Researcher: The target is a bacterial peroxiredoxin.

Target sequence: MANKLFMMLQNTTPSNPHALGAPFFQAAAAATMDYEVEVVLTADAGLLMKKGVAENLRVKEGSPKSVYDFIKDAYDAGVVFKVCTPALELNNFTKDDLIEECSGVVGGAYVVEMVMDDDVKTLSY

Starting nanobody, numbered sequentially along the chain: QVQLQESGGGLVQAGGSLRLSCAASGNISSRAAMGWYRQAPGKEREFVAGINGNGGTRYADSVKGRFTISRDNAKNTVYLQMNSLKPEDTAVYYCAVLRLTIRYGLIREIYWGQGTQVTVSS

Predicted starting complex, target first:
Amino acid sequence: MANKLFMMLQNTTPSNPHALGAPFFQAAAAATMDYEVEVVLTADAGLLMKKGVAENLRVKEGSPKSVYDFIKDAYDAGVVFKVCTPALELNNFTKDDLIEECSGVVGGAYVVEMVMDDDVKTLSY
Amino acid sequence: QVQLQESGGGLVQAGGSLRLSCAASGNISSRAAMGWYRQAPGKEREFVAGINGNGGTRYADSVKGRFTISRDNAKNTVYLQMNSLKPEDTAVYYCAVLRLTIRYGLIREIYWGQGTQVTVSS
Repeated sequence: MANKLFMMLQNTTPSNPHALGAPFFQAAAAATMDYEVEVVLTADAGLLMKKGVAENLRVKEGSPKSVYDFIKDAYDAGVVFKVCTPALELNNFTKDDLIEECSGVVGGAYVVEMVMDDDVKTLSY
Repeated sequence: QVQLQESGGGLVQAGGSLRLSCAASGNISSRAAMGWYRQAPGKEREFVAGINGNGGTRYADSVKGRFTISRDNAKNTVYLQMNSLKPEDTAVYYCAVLRLTIRYGLIREIYWGQGTQVTVSS
């Protein structure tokens, strides 16, 4: 029985604020149910791991919580966040620009390894 | 109920070190996030450091490089190693345990210790 949830975020981007809630909610929920949870952000979704971005985004205008608050809640629940190399290159930022909650950078081979692992369930946004 | 027992506070000269401990007991997950906050006289309580169940850490900018948070999951105990202490670190330090639950959304509940005084003399 799989104990790990792997989420790939590609279309969860700052340009579509209404989509920024559910992935982090579901990641946090899975972590509170004691699943191992890892979220990899690629393409423009990787901007959510860049300093200064998520703290200035809200799912709904006027909400008291920022997207960064949701990221921090998920992180506090034990969710691991990583970004793909293309996200850095496409959006012109480096590892030094990453928020503290992001544990590192991975390549495409890492994503394939996780998707092909029979002990891992995957979810994509 | 969650109970938190802090220890390790005291008086120390600037440049010195202290190690704070906080043992958590009661109805709390061994994977719960734990951390430290502090409150100086006349100021609001501020975040110092946190550690989640898988060892991920966060630090306030004012303490990065000087303070190290760690935990012993078997004892449900969190530690704060405070090095290169400055007079501006003087405060009551509070242990905190975060409980996240899913009800009508994700609910953050913070449980607080009684606090331990840290005084850094110049």

Modeller: All structures and binding effects discussed here come from computation, and none has been measured.

Researcher: What does L100G do in the nanobody's CDR3?

Modeller: It underperforms the starting design in silico. The binder's L100 rests against D76 and A77 on a target helix, and with glycine there is no dependable model of the complex. Losing the side chain probably removes useful nonpolar contact and loosens the loop. The starting design remains the baseline.

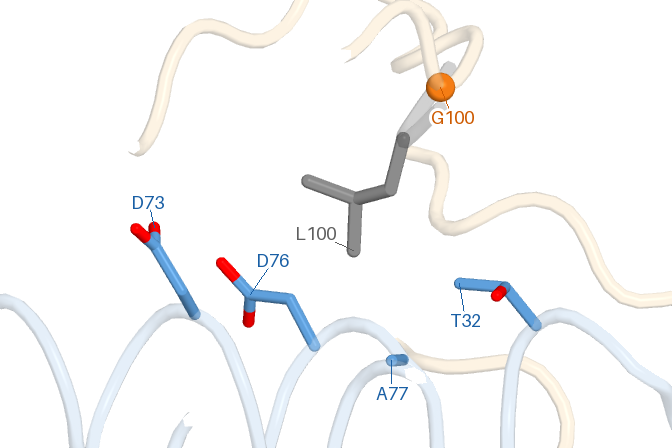
L100G, laid onto the earlier design's pose, with the old residue in gray, the new one in orange and target residues T32, D73, D76 and A77 in blue. Each close-up shows one of several predicted models, with close polar atoms joined by dashes; the description keeps to bonds found in a majority of the models.

Researcher: And histidine at the same position, L100H?

Modeller: This mutant also underperforms in silico, so leucine stays. Its placement on the target is uncertain, leaving no new contacts to compare with those to D76 and A77. Histidine has bulk, but its ring nitrogens need hydrogen-bond partners, which suggests that the site wants a nonpolar occupant.

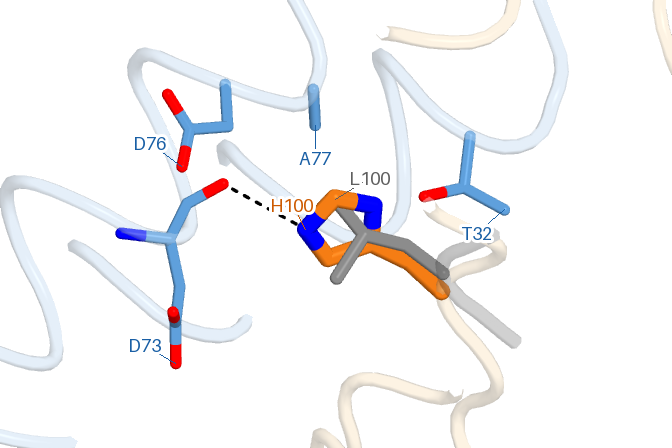
L100H beside target residues T32, D73, D76 and A77.

Researcher: What about N52D in CDR2?

Modeller: In silico it underperforms the baseline and is dropped. The binder's N52 hydrogen-bonds to the backbone of the target's Y75 and lies against D76 and G78, while the mutant cannot be placed reliably. Aspartate has nearly the same shape, but it cannot donate a hydrogen bond from its side chain, and it would bring negative charge close to D76. Either could account for the result.

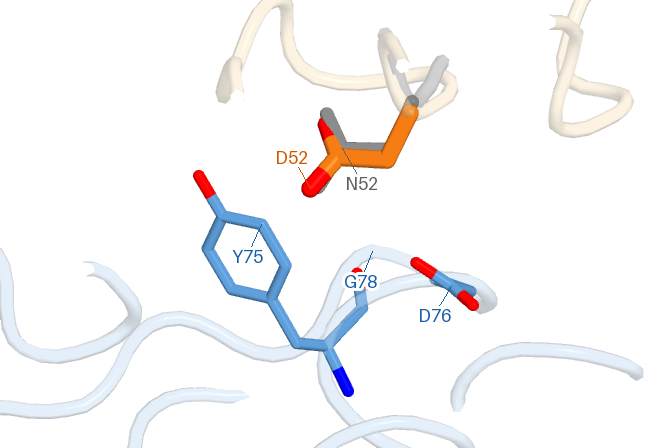
N52D, laid onto the earlier design's pose, with target residues Y75, D76 and G78.

Researcher: How does R58L, also in CDR2, compare?

Modeller: It is about level with the baseline in silico. The binder's R58 lies along the target's Y75 and E101 and forms a salt bridge with D76. Leucine gives up the bridge, keeps the other contacts and also touches the target's E100. The bridge therefore seems dispensable here, perhaps because nonpolar contact compensates. With no gain, R58 is retained.

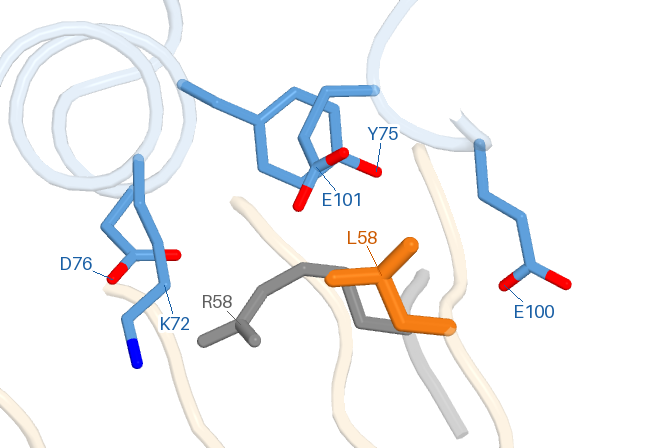
R58L among target residues K72, Y75, D76, E100 and E101.

Researcher: Does R108K in CDR3 change anything?

Modeller: The mutant matches the baseline in silico, more or less, and is not adopted. The binder's R108 forms salt bridges with the target's D73 and D76, whereas lysine pairs only with D73. The binder's L106 also loses touch with the target's A28 and D73. These losses cost little, so a positive charge near D73 may be sufficient.

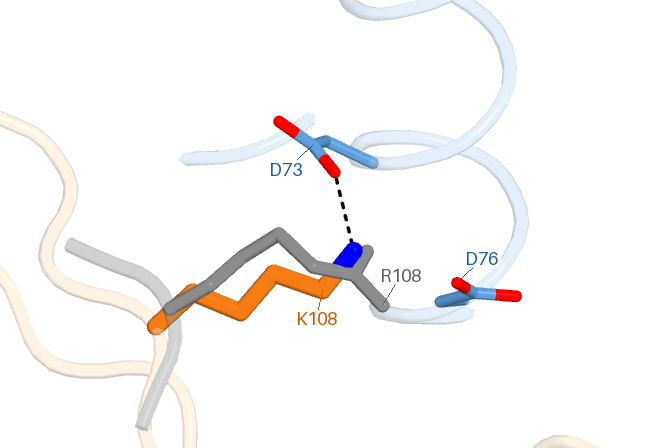
R108K with target residues D73 and D76.

Researcher: What happens with R58Y?

Modeller: It underperforms in silico, so arginine stays. No trustworthy arrangement replaces the contacts with the target's Y75, D76 and E101. Since leucine also lacks the salt bridge and is tolerated, lost charge is an unlikely explanation on its own. A broad, rigid ring may simply fit this space poorly.

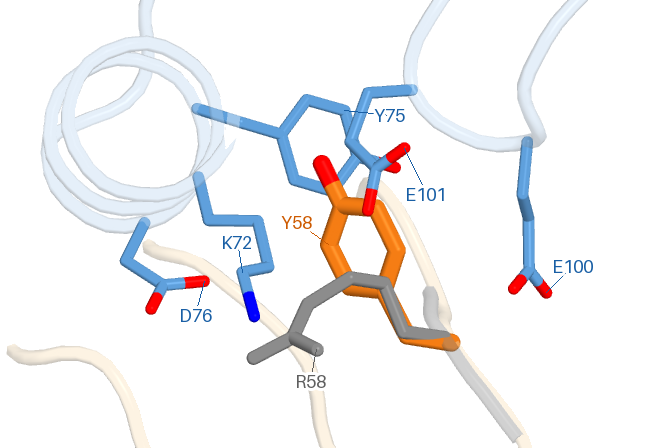
R58Y, laid onto the earlier design's pose, with target residues K72, Y75, D76, E100 and E101.

Researcher: And L98A, in CDR3?

Modeller: Alanine underperforms leucine in silico and is not kept. The binder's L98 leans on the target's D76, and the mutant's binding mode is unresolved. Even a charged residue offers some carbon surface to lean on, and alanine is probably too short to reach it. Leucine may also help hold the loop in shape.

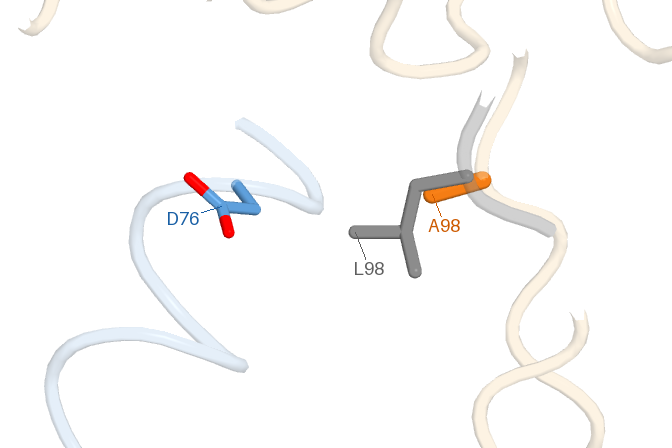
L98A next to the target's D76.

Researcher: What does L100F give?

Modeller: This substitution outperforms the baseline in silico. Phenylalanine keeps leucine's contacts with the target's D76 and A77 and extends to D73 and to T32 on a neighbouring helix, although the binder's L106 no longer touches D73. A larger, wholly nonpolar side chain appears to fill the space between the helices better, consistent with the glycine and histidine results. L100F is carried forward into a new baseline.

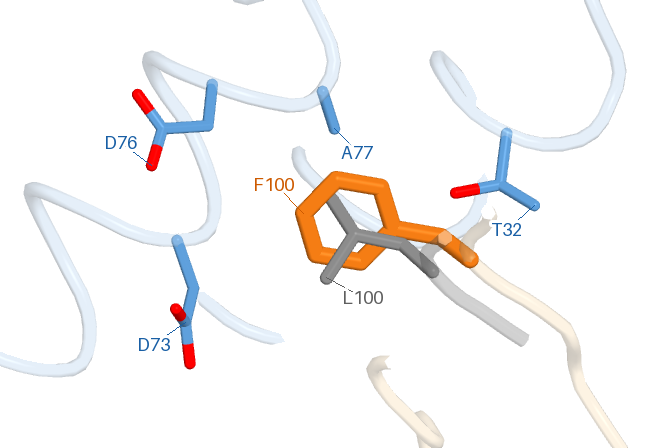
L100F with target residues T32, D73, D76 and A77.

Researcher: From there, what about F100Y?

Modeller: It underperforms in silico by a wide margin, and F100 stays. The phenyl ring sits against the target's T32, D73, D76 and A77, but the tyrosine mutant has no credible docked position. The only addition is a hydroxyl, which may crowd the site or be buried without a partner. As with histidine, a polar group on the ring seems unwelcome.

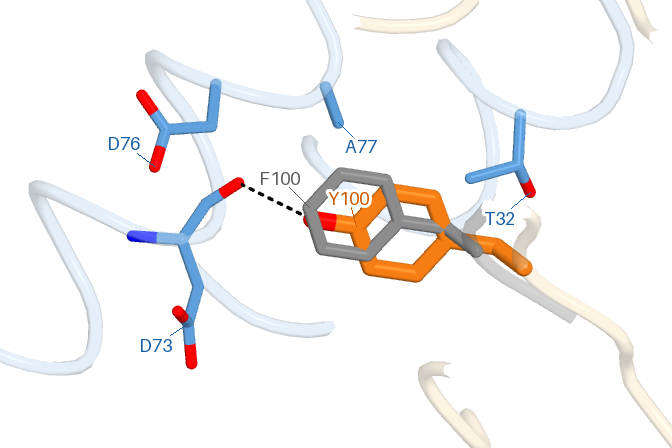
F100Y with target residues T32, D73, D76 and A77.

Researcher: How does R58H fare?

Modeller: In silico it badly underperforms the baseline and is discarded. Arginine's contacts with the target's Y75, D76 and E101 give way to a model too uncertain to interpret. Histidine is shorter and mostly uncharged, but so is the tolerated leucine. The feature it shares with tyrosine, a rigid ring, is the likelier problem.

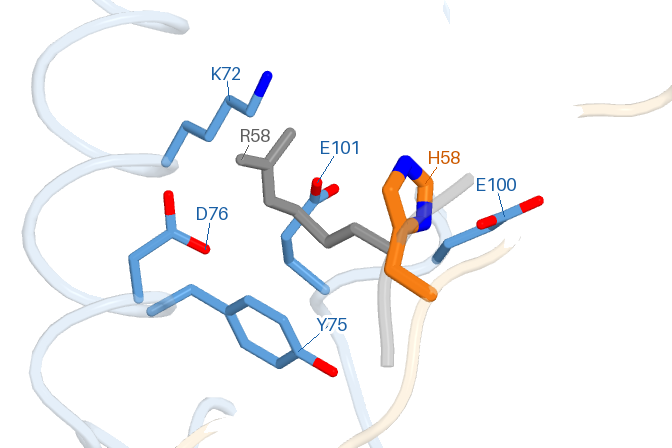
R58H among target residues K72, Y75, D76, E100 and E101.

Researcher: And N52M?

Modeller: This mutant underperforms heavily in silico, so N52 is kept. Methionine cannot reproduce asparagine's hydrogen bond to the target's Y75 backbone, and its greater length may crowd D76 and G78, though the complex is too poorly defined to tell. Together with the aspartate result, this points to a need for a compact, neutral hydrogen-bond donor.

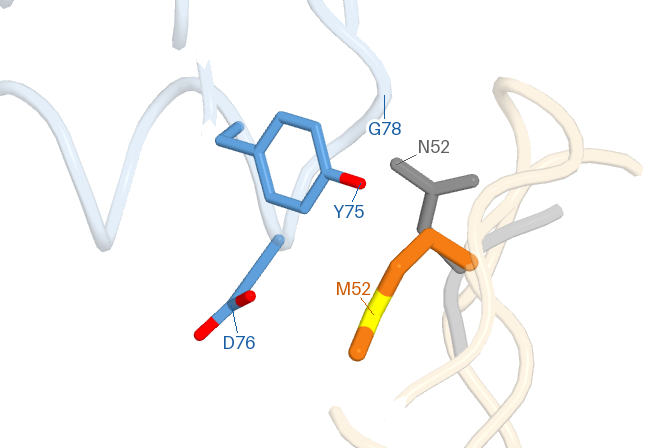
N52M with target residues Y75, D76 and G78.

Researcher: What is the effect of N54L in CDR2?

Modeller: Leucine outperforms asparagine here in silico. The binder's N54 hydrogen-bonds to the backbone of G78, in the loop just past the target helix, while L54 rests against that glycine instead. Elsewhere, the binder's A33 gains contact with the target's D76, and R108 loses its salt bridge to D76. Glycine leaves its backbone exposed, and covering it may be worth more than a hydrogen bond that water can also supply. N54L joins L100F in the baseline.

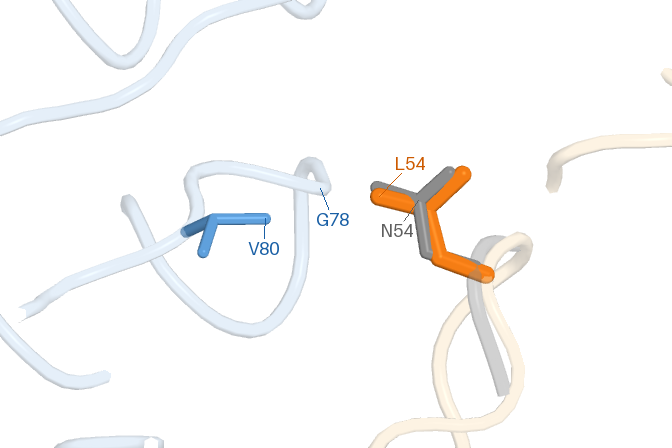
N54L beside target residues G78 and V80.

Researcher: What about R58K, which keeps the charge?

Modeller: It strongly underperforms in silico and is set aside. In this baseline, the binder's R58 touches the target's K72, Y75, E100 and E101 and bridges to D76, despite the like charge of K72 nearby. Lysine loses the K72 and E100 contacts, keeps Y75 and D76, and adds a salt bridge to E101. The binder's R108 also regains its bridge to D76. The contacts do not explain so large a drop, but they show that extra salt bridges need not mean tighter predicted binding.

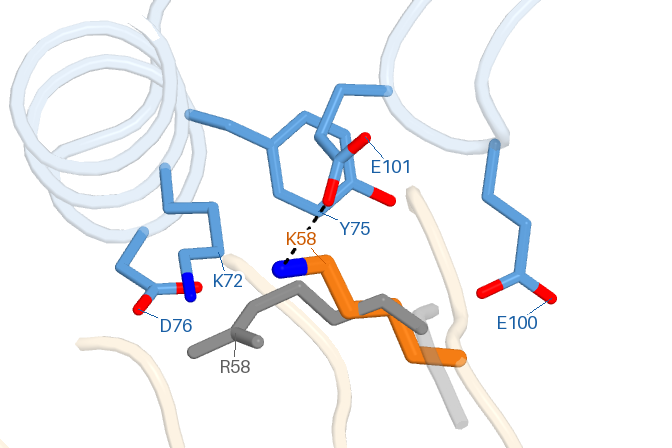
R58K among target residues K72, Y75, D76, E100 and E101.

Researcher: And Y59H, the neighbouring CDR2 position?

Modeller: It outperforms the baseline in silico. The binder's Y59 uses only its backbone to hydrogen-bond to E100, in a target loop. Histidine preserves that bond and adds one from its side chain to the same glutamate. A ring nitrogen able to donate a hydrogen bond suits an acidic partner, which plausibly explains the gain. The baseline now carries L100F, N54L and Y59H.

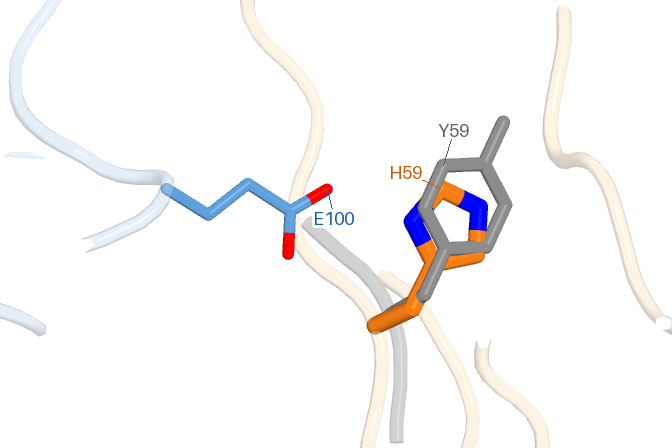
Y59H with the target's E100.

Researcher: How does I102L in CDR3 compare?

Modeller: It performs on a par with the baseline in silico, so I102 stays. Both side chains lie against A29, T32 and M33 on a target helix. This largely nonpolar patch seems to accept either branching pattern in a side chain of that size.

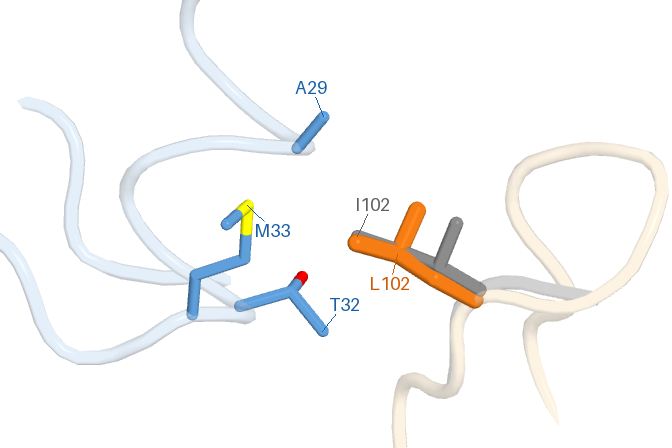
I102L against target residues A29, T32 and M33.

Researcher: What does A33N do in the binder's CDR1?

Modeller: The mutant underperforms markedly in silico and is not adopted. Asparagine touches the target's D76 just as alanine does, and the binder's L106 gains contact with the target's A28, so the contacts offer no clear cause. One possibility is that a larger polar group is confined beside D76 without forming a compensating hydrogen bond.

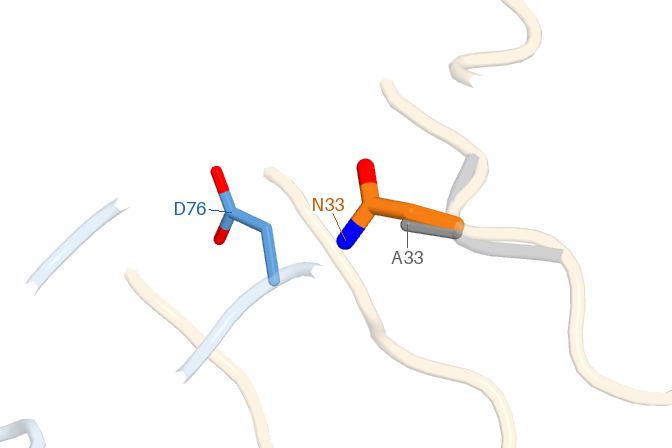
A33N next to the target's D76.

Researcher: Which design comes out best overall?

Modeller: The one combining N54L, Y59H and L100F. It far outperforms the starting nanobody in silico, and its interface is predicted with confidence.

Final sequence: QVQLQESGGGLVQAGGSLRLSCAASGNISSRAAMGWYRQAPGKEREFVAGINGLGGTRHADSVKGRFTISRDNAKNTVYLQMNSLKPEDTAVYYCAVLRFTIRYGLIREIYWGQGTQVTVSS

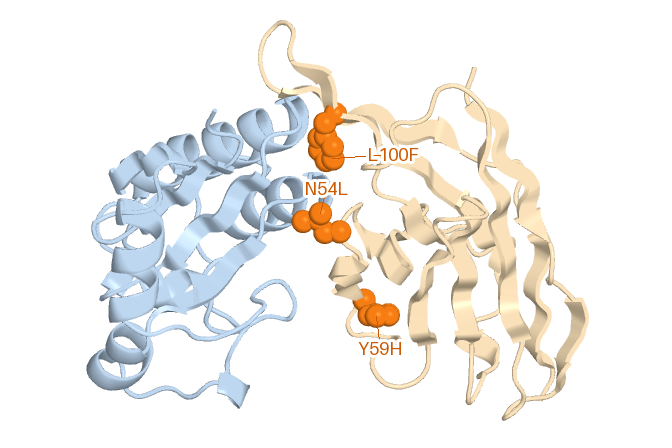
The whole final complex, with the target in pale blue, the binder in pale orange and the side chains that differ from the start as orange spheres.

Researcher: So what does this target want from a binder?

Modeller: The predictions favor close, largely nonpolar contact around the target's D76, supported by well-placed hydrogen bonds. In the binder's CDR3, that means phenylalanine at 100, reaching between the helices, leucine at 98 against D76, and isoleucine or leucine at 102 on the A29, T32 and M33 patch. Arginine and lysine both serve at 108, opposite the target's D73. The binder's L106 touches the target's F25 and T32, though no substitution tests its importance.

In the binder's CDR2, the predictions favor asparagine at 52 for the target's Y75 backbone, leucine at 54 over G78, and histidine at 59 to bond with the target's E100. Arginine suits 58, where leucine does about as well in the starting design. In CDR1, alanine is preferred at 33.

The predictions disfavor shrinking binder positions 98 or 100, polar rings at 100, aspartate or methionine at 52, rings or lysine at 58, and asparagine at 33. Although the target surface is acidic, the modelled gains come from better fit and hydrogen bonding, with no added salt bridge.